# Designing a nanobody against a Penicillium death domain-containing protein

The target was a death domain-containing protein from Penicillium.

Target sequence: MRVIIHQKPPQEDWFAQFPNFKRNPNAKVSDEFQRLGKQRNWRPWGPAWSKYWYGCMDAEYERLIGNRDTSLVTWQQMCAKLGLDANLDSIRKCKKEISRVHVNIVDLIDYWETDQRPRFFKSRRALARNLKTGMRFPLQIAKQNKVIRALLGEAF

Starting nanobody, numbered sequentially rather than by an antibody scheme: QVQLVESGGGVVQPGRSLRLSCAASGSTSRIETMGWYRQAPGKQRELVASINIVKGKTNYADSVKGRFTISRDNSKNTMYLQMNSLKPEDTAVYYCYAIYRLSSDSRFAFGNFYWGQGTQVTVSS

Predicted complex (target, then binder):
């Protein structure tokens, strides 16, 4: 079969490694992670929680978007998901448009496979206030991925 | 959801023509853009041609300008790629795609890419 399916593959379920936990596929991945953390008695933002949060976000991003795919089509799909022009004919143009959007990357992941949109913030400062009280995509992963780096606003 | 089915691929000699078809079904009223990508062995997928359904604007890769023509039959929700003067470097799997708008609010018009399964085009002696 030559169909490229941008749907989730059935066998890439990061939560399956945890016995006695069954992911609800209709729930946000961030909510399911928090439910898992409570089941496992991980202290919020503690060492175990943080290790597994890193792993969960890394696996979900790879499943949905692909950490190594730097082709123009990946950039155009990100633009489409963000409500931007998906027909830009260069990566540079895509980067420019993406860098002007302020979105929590965890929200982007949570809504990626839905008909809903992530929240957009008016500024990087407004996003930063949201990040202080919410779940944050691991910065180390974000800085290593060119598409995610564009969402950080090219400040680095 | 939108389903896309390509047809019309095949093996042809250099200089010949093929016409690819992409039939869209499902919830097609919100399709904003349709087009074609291709992927040759060992290469990344590259844009070939696209058409904005609302505005009618077409876009072509430099390597196919003047040889390929994208068109659409609105009554059948079918997009076509007429490929003339085919060259060995046009050999690839050709994928139909569509950008589906998720919301009518133009300020936040989110889109999803939908892909067909691909159709092989081989240009060789």

All structures and outcomes described here were computed predictions, and none was tested by experiment.

## 1. N59E and F108I

The first mutant combined N59E in the nanobody's CDR2 with F108I in CDR3. The starting design had no reliable placement on the target, so neither original residue had known partners. The pair was predicted to be deleterious. Adding a negative charge and removing an aromatic ring left the placement unresolved, and the starting design remained the baseline.

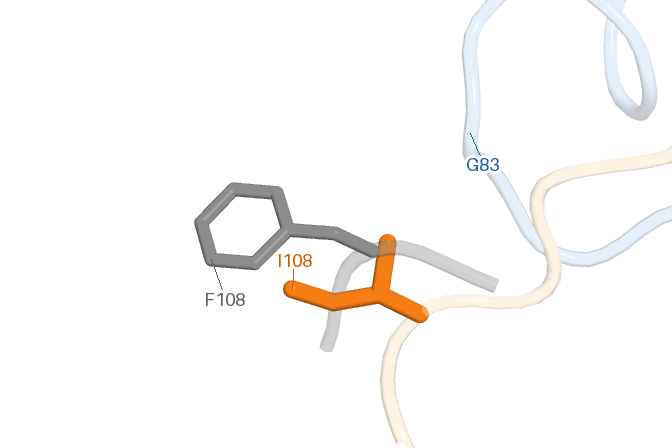
F108I near target G83, with the old binder overlaid on the new pose, the old side chain gray, the new one orange and the target blue. Only one of the repeated predictions is pictured each time, with dashes for its possible hydrogen bonds; only those that persist from model to model count as bonds in the text.

## 2. T33Q and L102G

T33Q lengthened a polar side chain in CDR1, and L102G removed a hydrophobic one from CDR3, both at positions without established contacts. These mutations were expected to hurt and were dropped. The mutant could not be positioned with confidence either, so no contact explained the result.

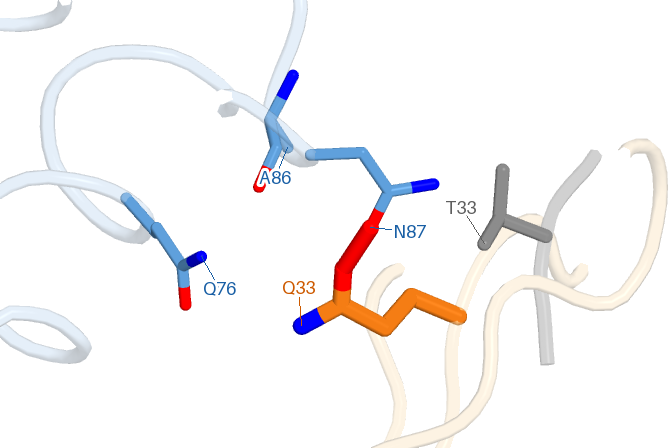
T33Q with target Q76, A86 and N87.

## 3. I99P and F113E

I99P and F113E replaced two hydrophobic CDR3 residues whose partners were unknown. The combination was predicted to weaken binding, and the baseline stood. No dependable pose emerged. Proline restricts the backbone and glutamate is costly to bury, so either could have been responsible.

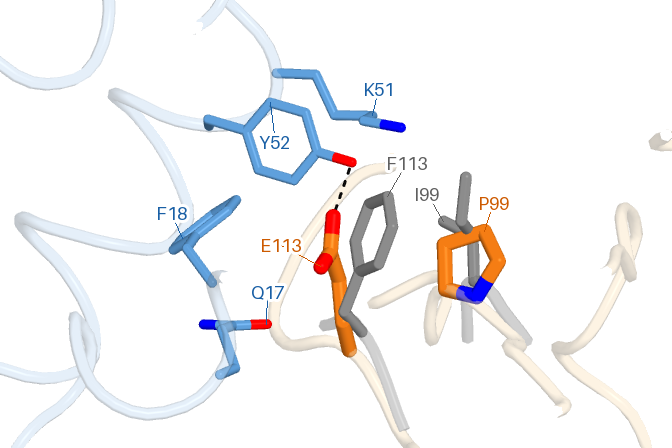
I99P and F113E with target Q17, F18, K51 and Y52, the old binder overlaid on the new pose.

## 4. G111I and F113N

In CDR3, still without assigned contacts, G111I put a branched side chain on a flexible glycine, and F113N exchanged a ring for a small amide. The mutations were predicted to be damaging and were discarded. The complex stayed uncertain, although lost flexibility or lost aromatic surface may have mattered.

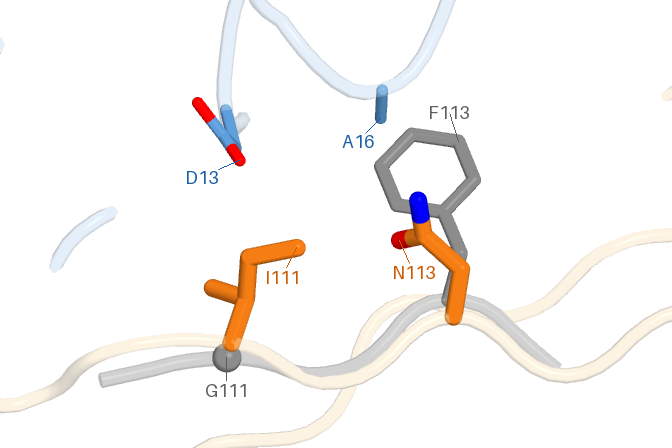
G111I and F113N with target D13 and A16, the old binder overlaid on the new pose.

## 5. Y97L and F113N

This mutant paired F113N with Y97L at the base of CDR3, removing two aromatic residues of undetermined role. Binding was predicted to weaken, so neither mutation was kept. Without a trustworthy pose, the cause could not be traced.

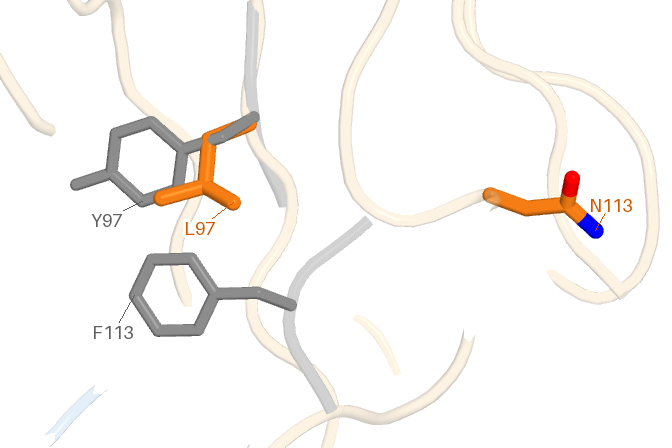
Y97L and F113N, the old binder overlaid on the new pose, with no target residue near enough to draw.

## 6. N59G and D105L

N59G removed an amide from CDR2, while D105L made an acidic CDR3 position hydrophobic. What the original residues touched was unknown. The predicted effect was deleterious, leaving the baseline unchanged. This mutant's placement was also too doubtful to offer an explanation.

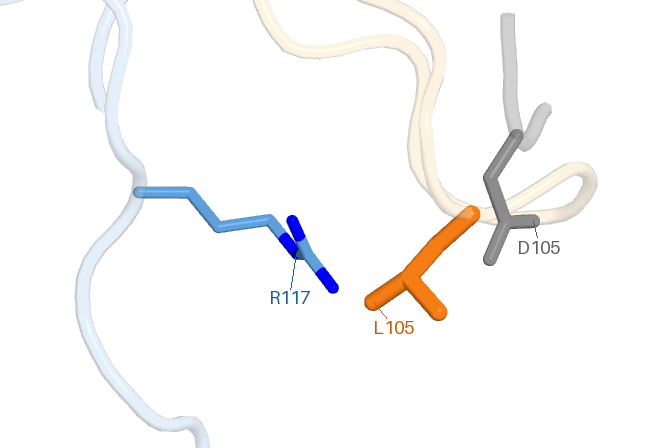
D105L with target R117.

## 7. G111T and F113M

G111T introduced a small branched side chain into CDR3, and F113M replaced a rigid ring with a flexible hydrophobic chain. Neither old residue had defined partners. Together the mutations were expected to hurt, and they were set aside. Keeping position 113 hydrophobic did not settle the pose in this combination.

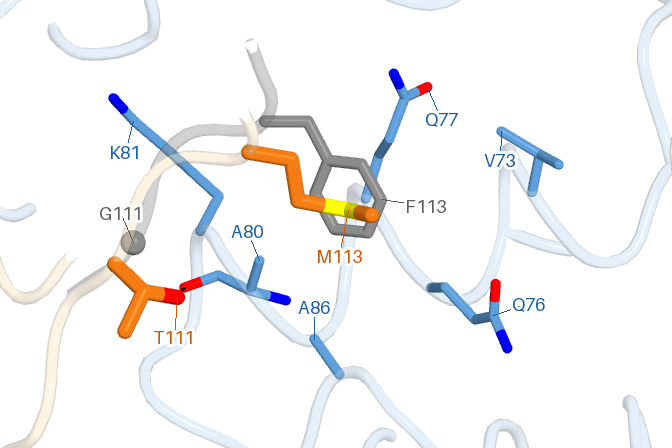
G111T and F113M with target V73, Q76, Q77, A80, K81 and A86.

## 8. N52T and N112D

Two asparagines without known contacts were changed, through N52T in CDR2 and N112D in CDR3. The pair was predicted to strengthen binding greatly, and this mutant became the baseline.

The nanobody now adopted a credible pose. Its D112 lay against target R2 and K81 and formed salt bridges with both, whereas T52 made no consistent contact. A carboxylate beside basic residues was the likeliest source of the gain, though an indirect contribution from T52 could not be excluded.

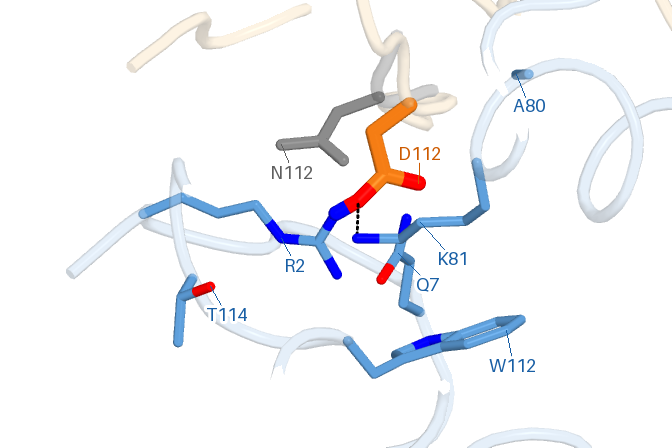
N112D with target R2, Q7, A80, K81, W112 and T114.

## 9. T33M and F108L

Next came T33M in CDR1 and F108L in CDR3. In the baseline, T33 rested against target N87 and hydrogen-bonded to it, while F108 grazed target G83 and R117. These mutations were predicted to be severely damaging and were not retained. The pose became unreliable again. Methionine lacks threonine's hydroxyl, which may have mattered in this arrangement, but its effect could not be separated from that of F108L.

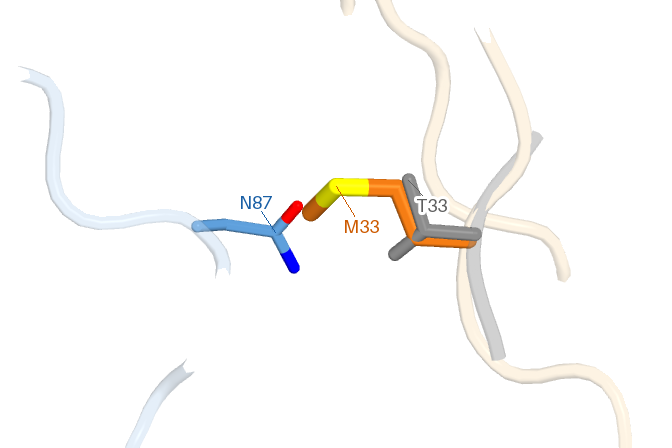
T33M with target N87, the mutant overlaid on the earlier pose.

## 10. Y100V and A109N

Both Y100V and A109N fell in CDR3, where Y100 had no persistent partner and A109 only brushed target G83. The combination was predicted to be beneficial and was carried forward.

V100 likewise made no lasting contact, and N109 still touched target G83 only lightly. However, the nanobody's neighboring F110 now settled against that glycine. The mutations may therefore have acted by adjusting the shape of the loop.

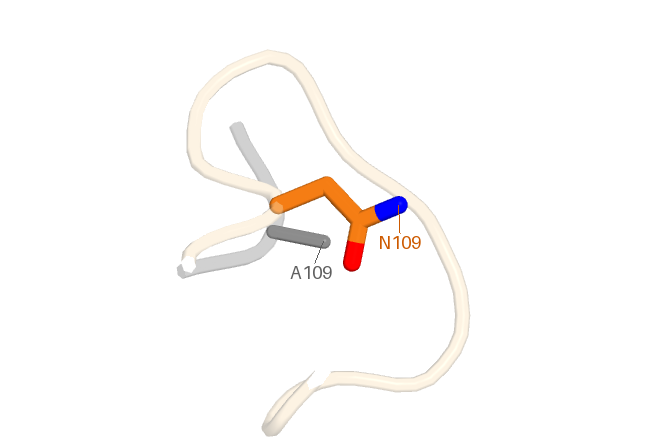
A109N, with no target residue near enough to draw.

## 11. F108N and F113Y

F108N and F113Y made two CDR3 phenylalanines more polar. F108 had only marginal contact with target R117, but F113 was nestled against target Q76, Q77, A80 and A86. A large weakening of binding was predicted, and the baseline was kept.

The mutant had no well-defined placement. The alanine-lined patch may have had no room or partner for tyrosine's hydroxyl, although F108N could also have disturbed the loop.

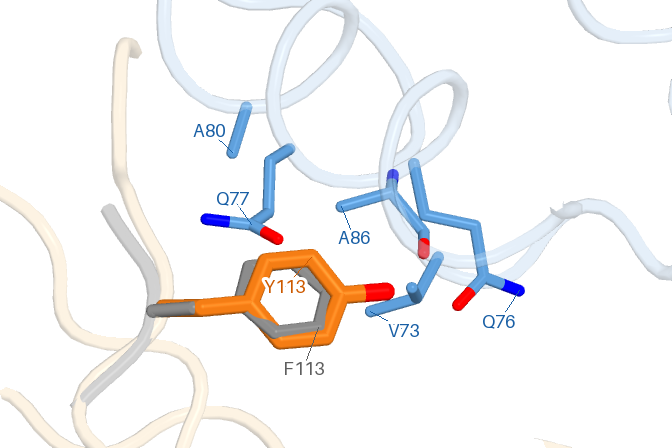
F113Y with target V73, Q76, Q77, A80 and A86, the mutant overlaid on the earlier pose.

## 12. G111I and D112Q

G111I and D112Q altered adjacent CDR3 residues. The backbone of G111 hydrogen-bonded to the backbone of target A80 and K81, and D112 formed a close salt bridge with target K81. The pair was expected to hurt badly and was rejected.

New contacts could not be assigned reliably. Glutamine removed the charge that complemented the lysine, and isoleucine probably hindered the close approach of the two backbones. Either might have sufficed.

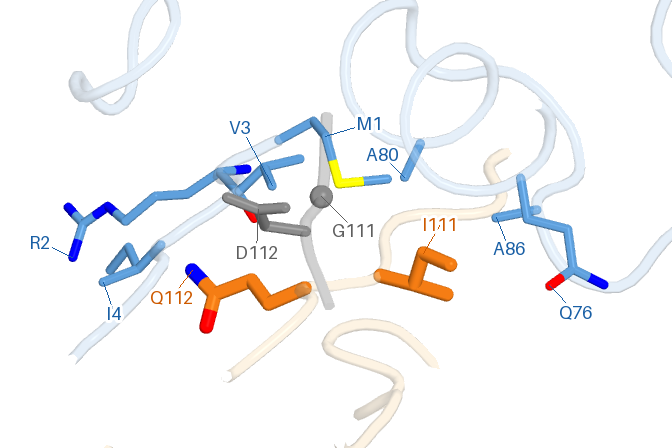
G111I and D112Q with target M1, R2, V3, I4, Q76, A80 and A86.

## 13. F113H and Y114R

At the end of CDR3, F113H changed the ring that sat against target Q76, Q77, A80 and A86, while Y114R replaced a residue with no stable contact. The effect was predicted to be strongly deleterious, so the baseline stayed.

Confidence in the pose was lost. Histidine is smaller and more polar than phenylalanine and may have filled the patch poorly, though the new positive charge could have shared the blame.

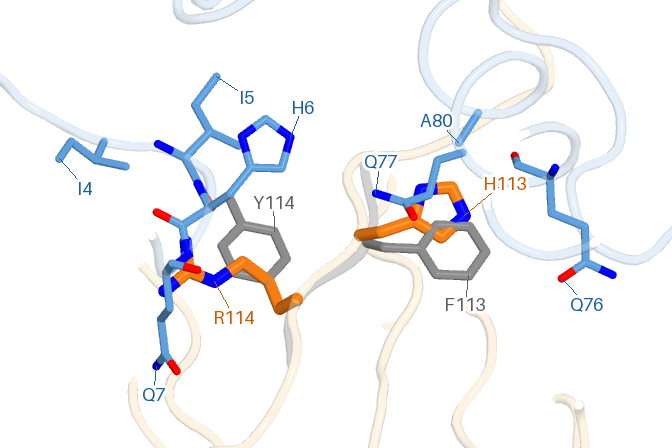
F113H and Y114R with target I4, I5, H6, Q7, Q76, Q77 and A80, the mutant overlaid on the earlier pose.

## 14. L102R and F110M

This mutant carried L102R and F110M in CDR3. L102 had skimmed target D115 and R117, and F110 had lain against target L82, G83, R117 and F120. Predicted to be advantageous, the pair entered the baseline.

R102 hydrogen-bonded to the backbone of target T114 and Q116, despite approaching the like-charged target K81. M110 fitted against target K81, R117 and P118, and the nanobody's W115 gained a hydrogen bond to target Q77. Arginine's long reach and multiple donors suit exposed backbone carbonyls and plausibly outweighed the repulsion, but methionine's fit may also have contributed.

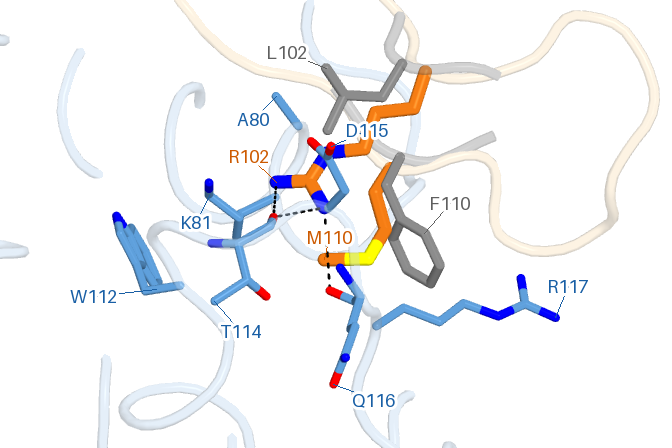
L102R and F110M with target A80, K81, W112, T114, D115, Q116 and R117.

## 15. E32K and F108G

E32K reversed a CDR1 charge that lightly touched target N87. F108G removed a CDR3 ring that by now leaned on target F120, at a position whose backbone hydrogen-bonded to target R117. The mutations were predicted to strengthen binding and were kept.

Neither new residue held a contact, but the pose shifted. Nanobody R30 gained a salt bridge with target D115, while nanobody L47 met target N87 and nanobody S50 hydrogen-bonded to it. In exchange, nanobody T33 lost its hold on N87, and nanobody R45 lost a salt bridge with target D69. The benefit seemed to come from this repositioning, perhaps permitted by a more flexible loop.

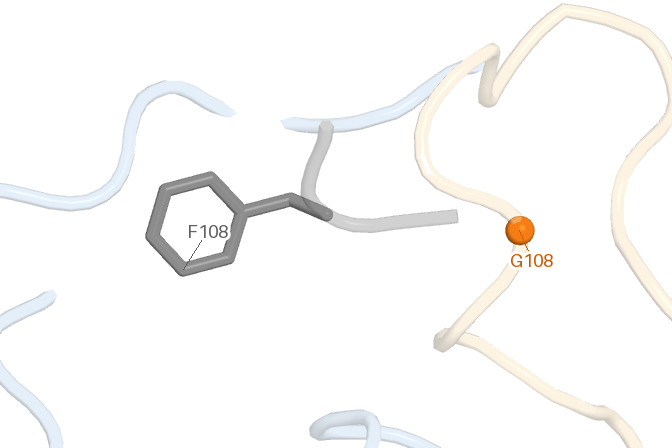
F108G, the old binder overlaid on the new pose, with no target residue near enough to draw.

## 16. R102L and F113M

In CDR3, R102L restored the original leucine, alongside F113M. R102 had sat near target K81, lain against target D115 and hydrogen-bonded to the target backbone at Y111, W112, T114 and Q116. F113 had covered target Q77, A80 and A86. The pair was expected to hurt, and the baseline was retained.

L102 contacted only target Y111, and M113 lay against target V73, Q76 and Q77. The pose shifted, restoring the nanobody's earlier T33 and R45 interactions at the expense of those gained by R30, L47 and S50. Leucine's inability to donate side-chain hydrogen bonds was a likely cost, as was methionine's departure from the two alanines.

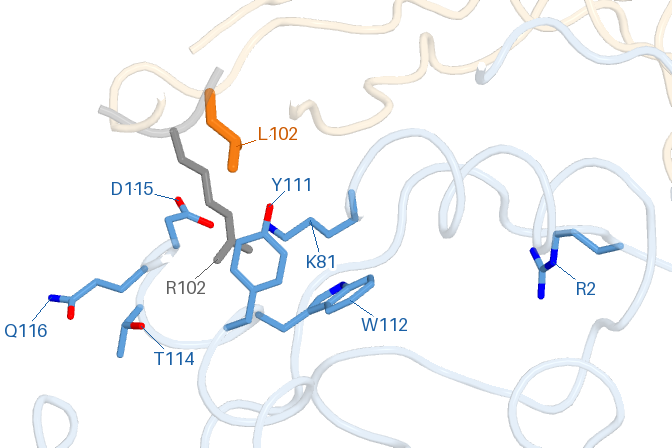
R102L with target R2, K81, Y111, W112, T114, D115 and Q116.

## The best design and what the predictions favored

Mutant 15 was the best overall, carrying E32K, N52T, Y100V, L102R, F108G, A109N, F110M and N112D. Its interface was modelled with confidence, and it was predicted to bind far better than the starting nanobody.

Final sequence: QVQLVESGGGVVQPGRSLRLSCAASGSTSRIKTMGWYRQAPGKQRELVASITIVKGKTNYADSVKGRFTISRDNSKNTMYLQMNSLKPEDTAVYYCYAIVRRSSDSRGNMGDFYWGQGTQVTVSS

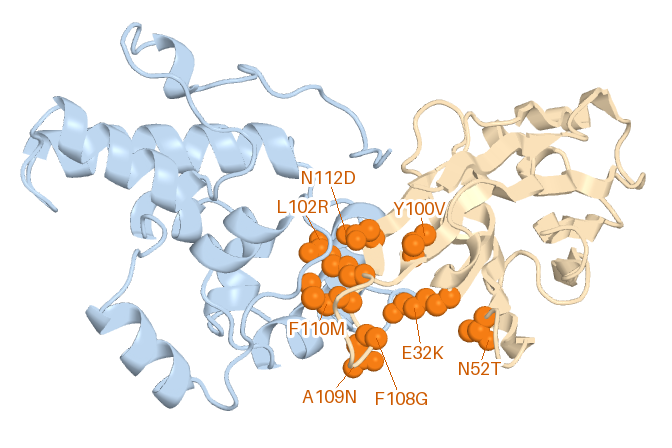
The whole final complex, with the target pale blue, the nanobody pale orange and the side chains that differ from the start as orange spheres.

The predictions favored a CDR3 anchored at the end of the target helix bearing A80 and K81. There the nanobody used glycine at 111 for backbone hydrogen bonds, aspartate at 112 to pair with target K81, and phenylalanine at 113 against target Q77, A80 and A86, with nanobody I99 also covering A80.

Along the target loop around D115 and R117, the favored nanobody offered arginine at 102 to bond with the backbone, serines at 103 and 104 to bond with target D115, and aspartate at 105 opposite target R117. A flexible hydrophobic methionine at 110 lay across target R117, P118 and F120. Outside CDR3, nanobody R30 paired with target D115, nanobody L47, S50 and N59 surrounded target N87, and framework Y37 and W115 engaged the target helix around V73, Q76 and Q77. Many of these supporting residues were never varied.

Because mutations always came in pairs, the preferences of individual positions remained inferences. With that caution, the predictions argued against adding a branched side chain at 111, neutralizing 112, returning 102 to leucine, or replacing F113, even with tyrosine, histidine or methionine.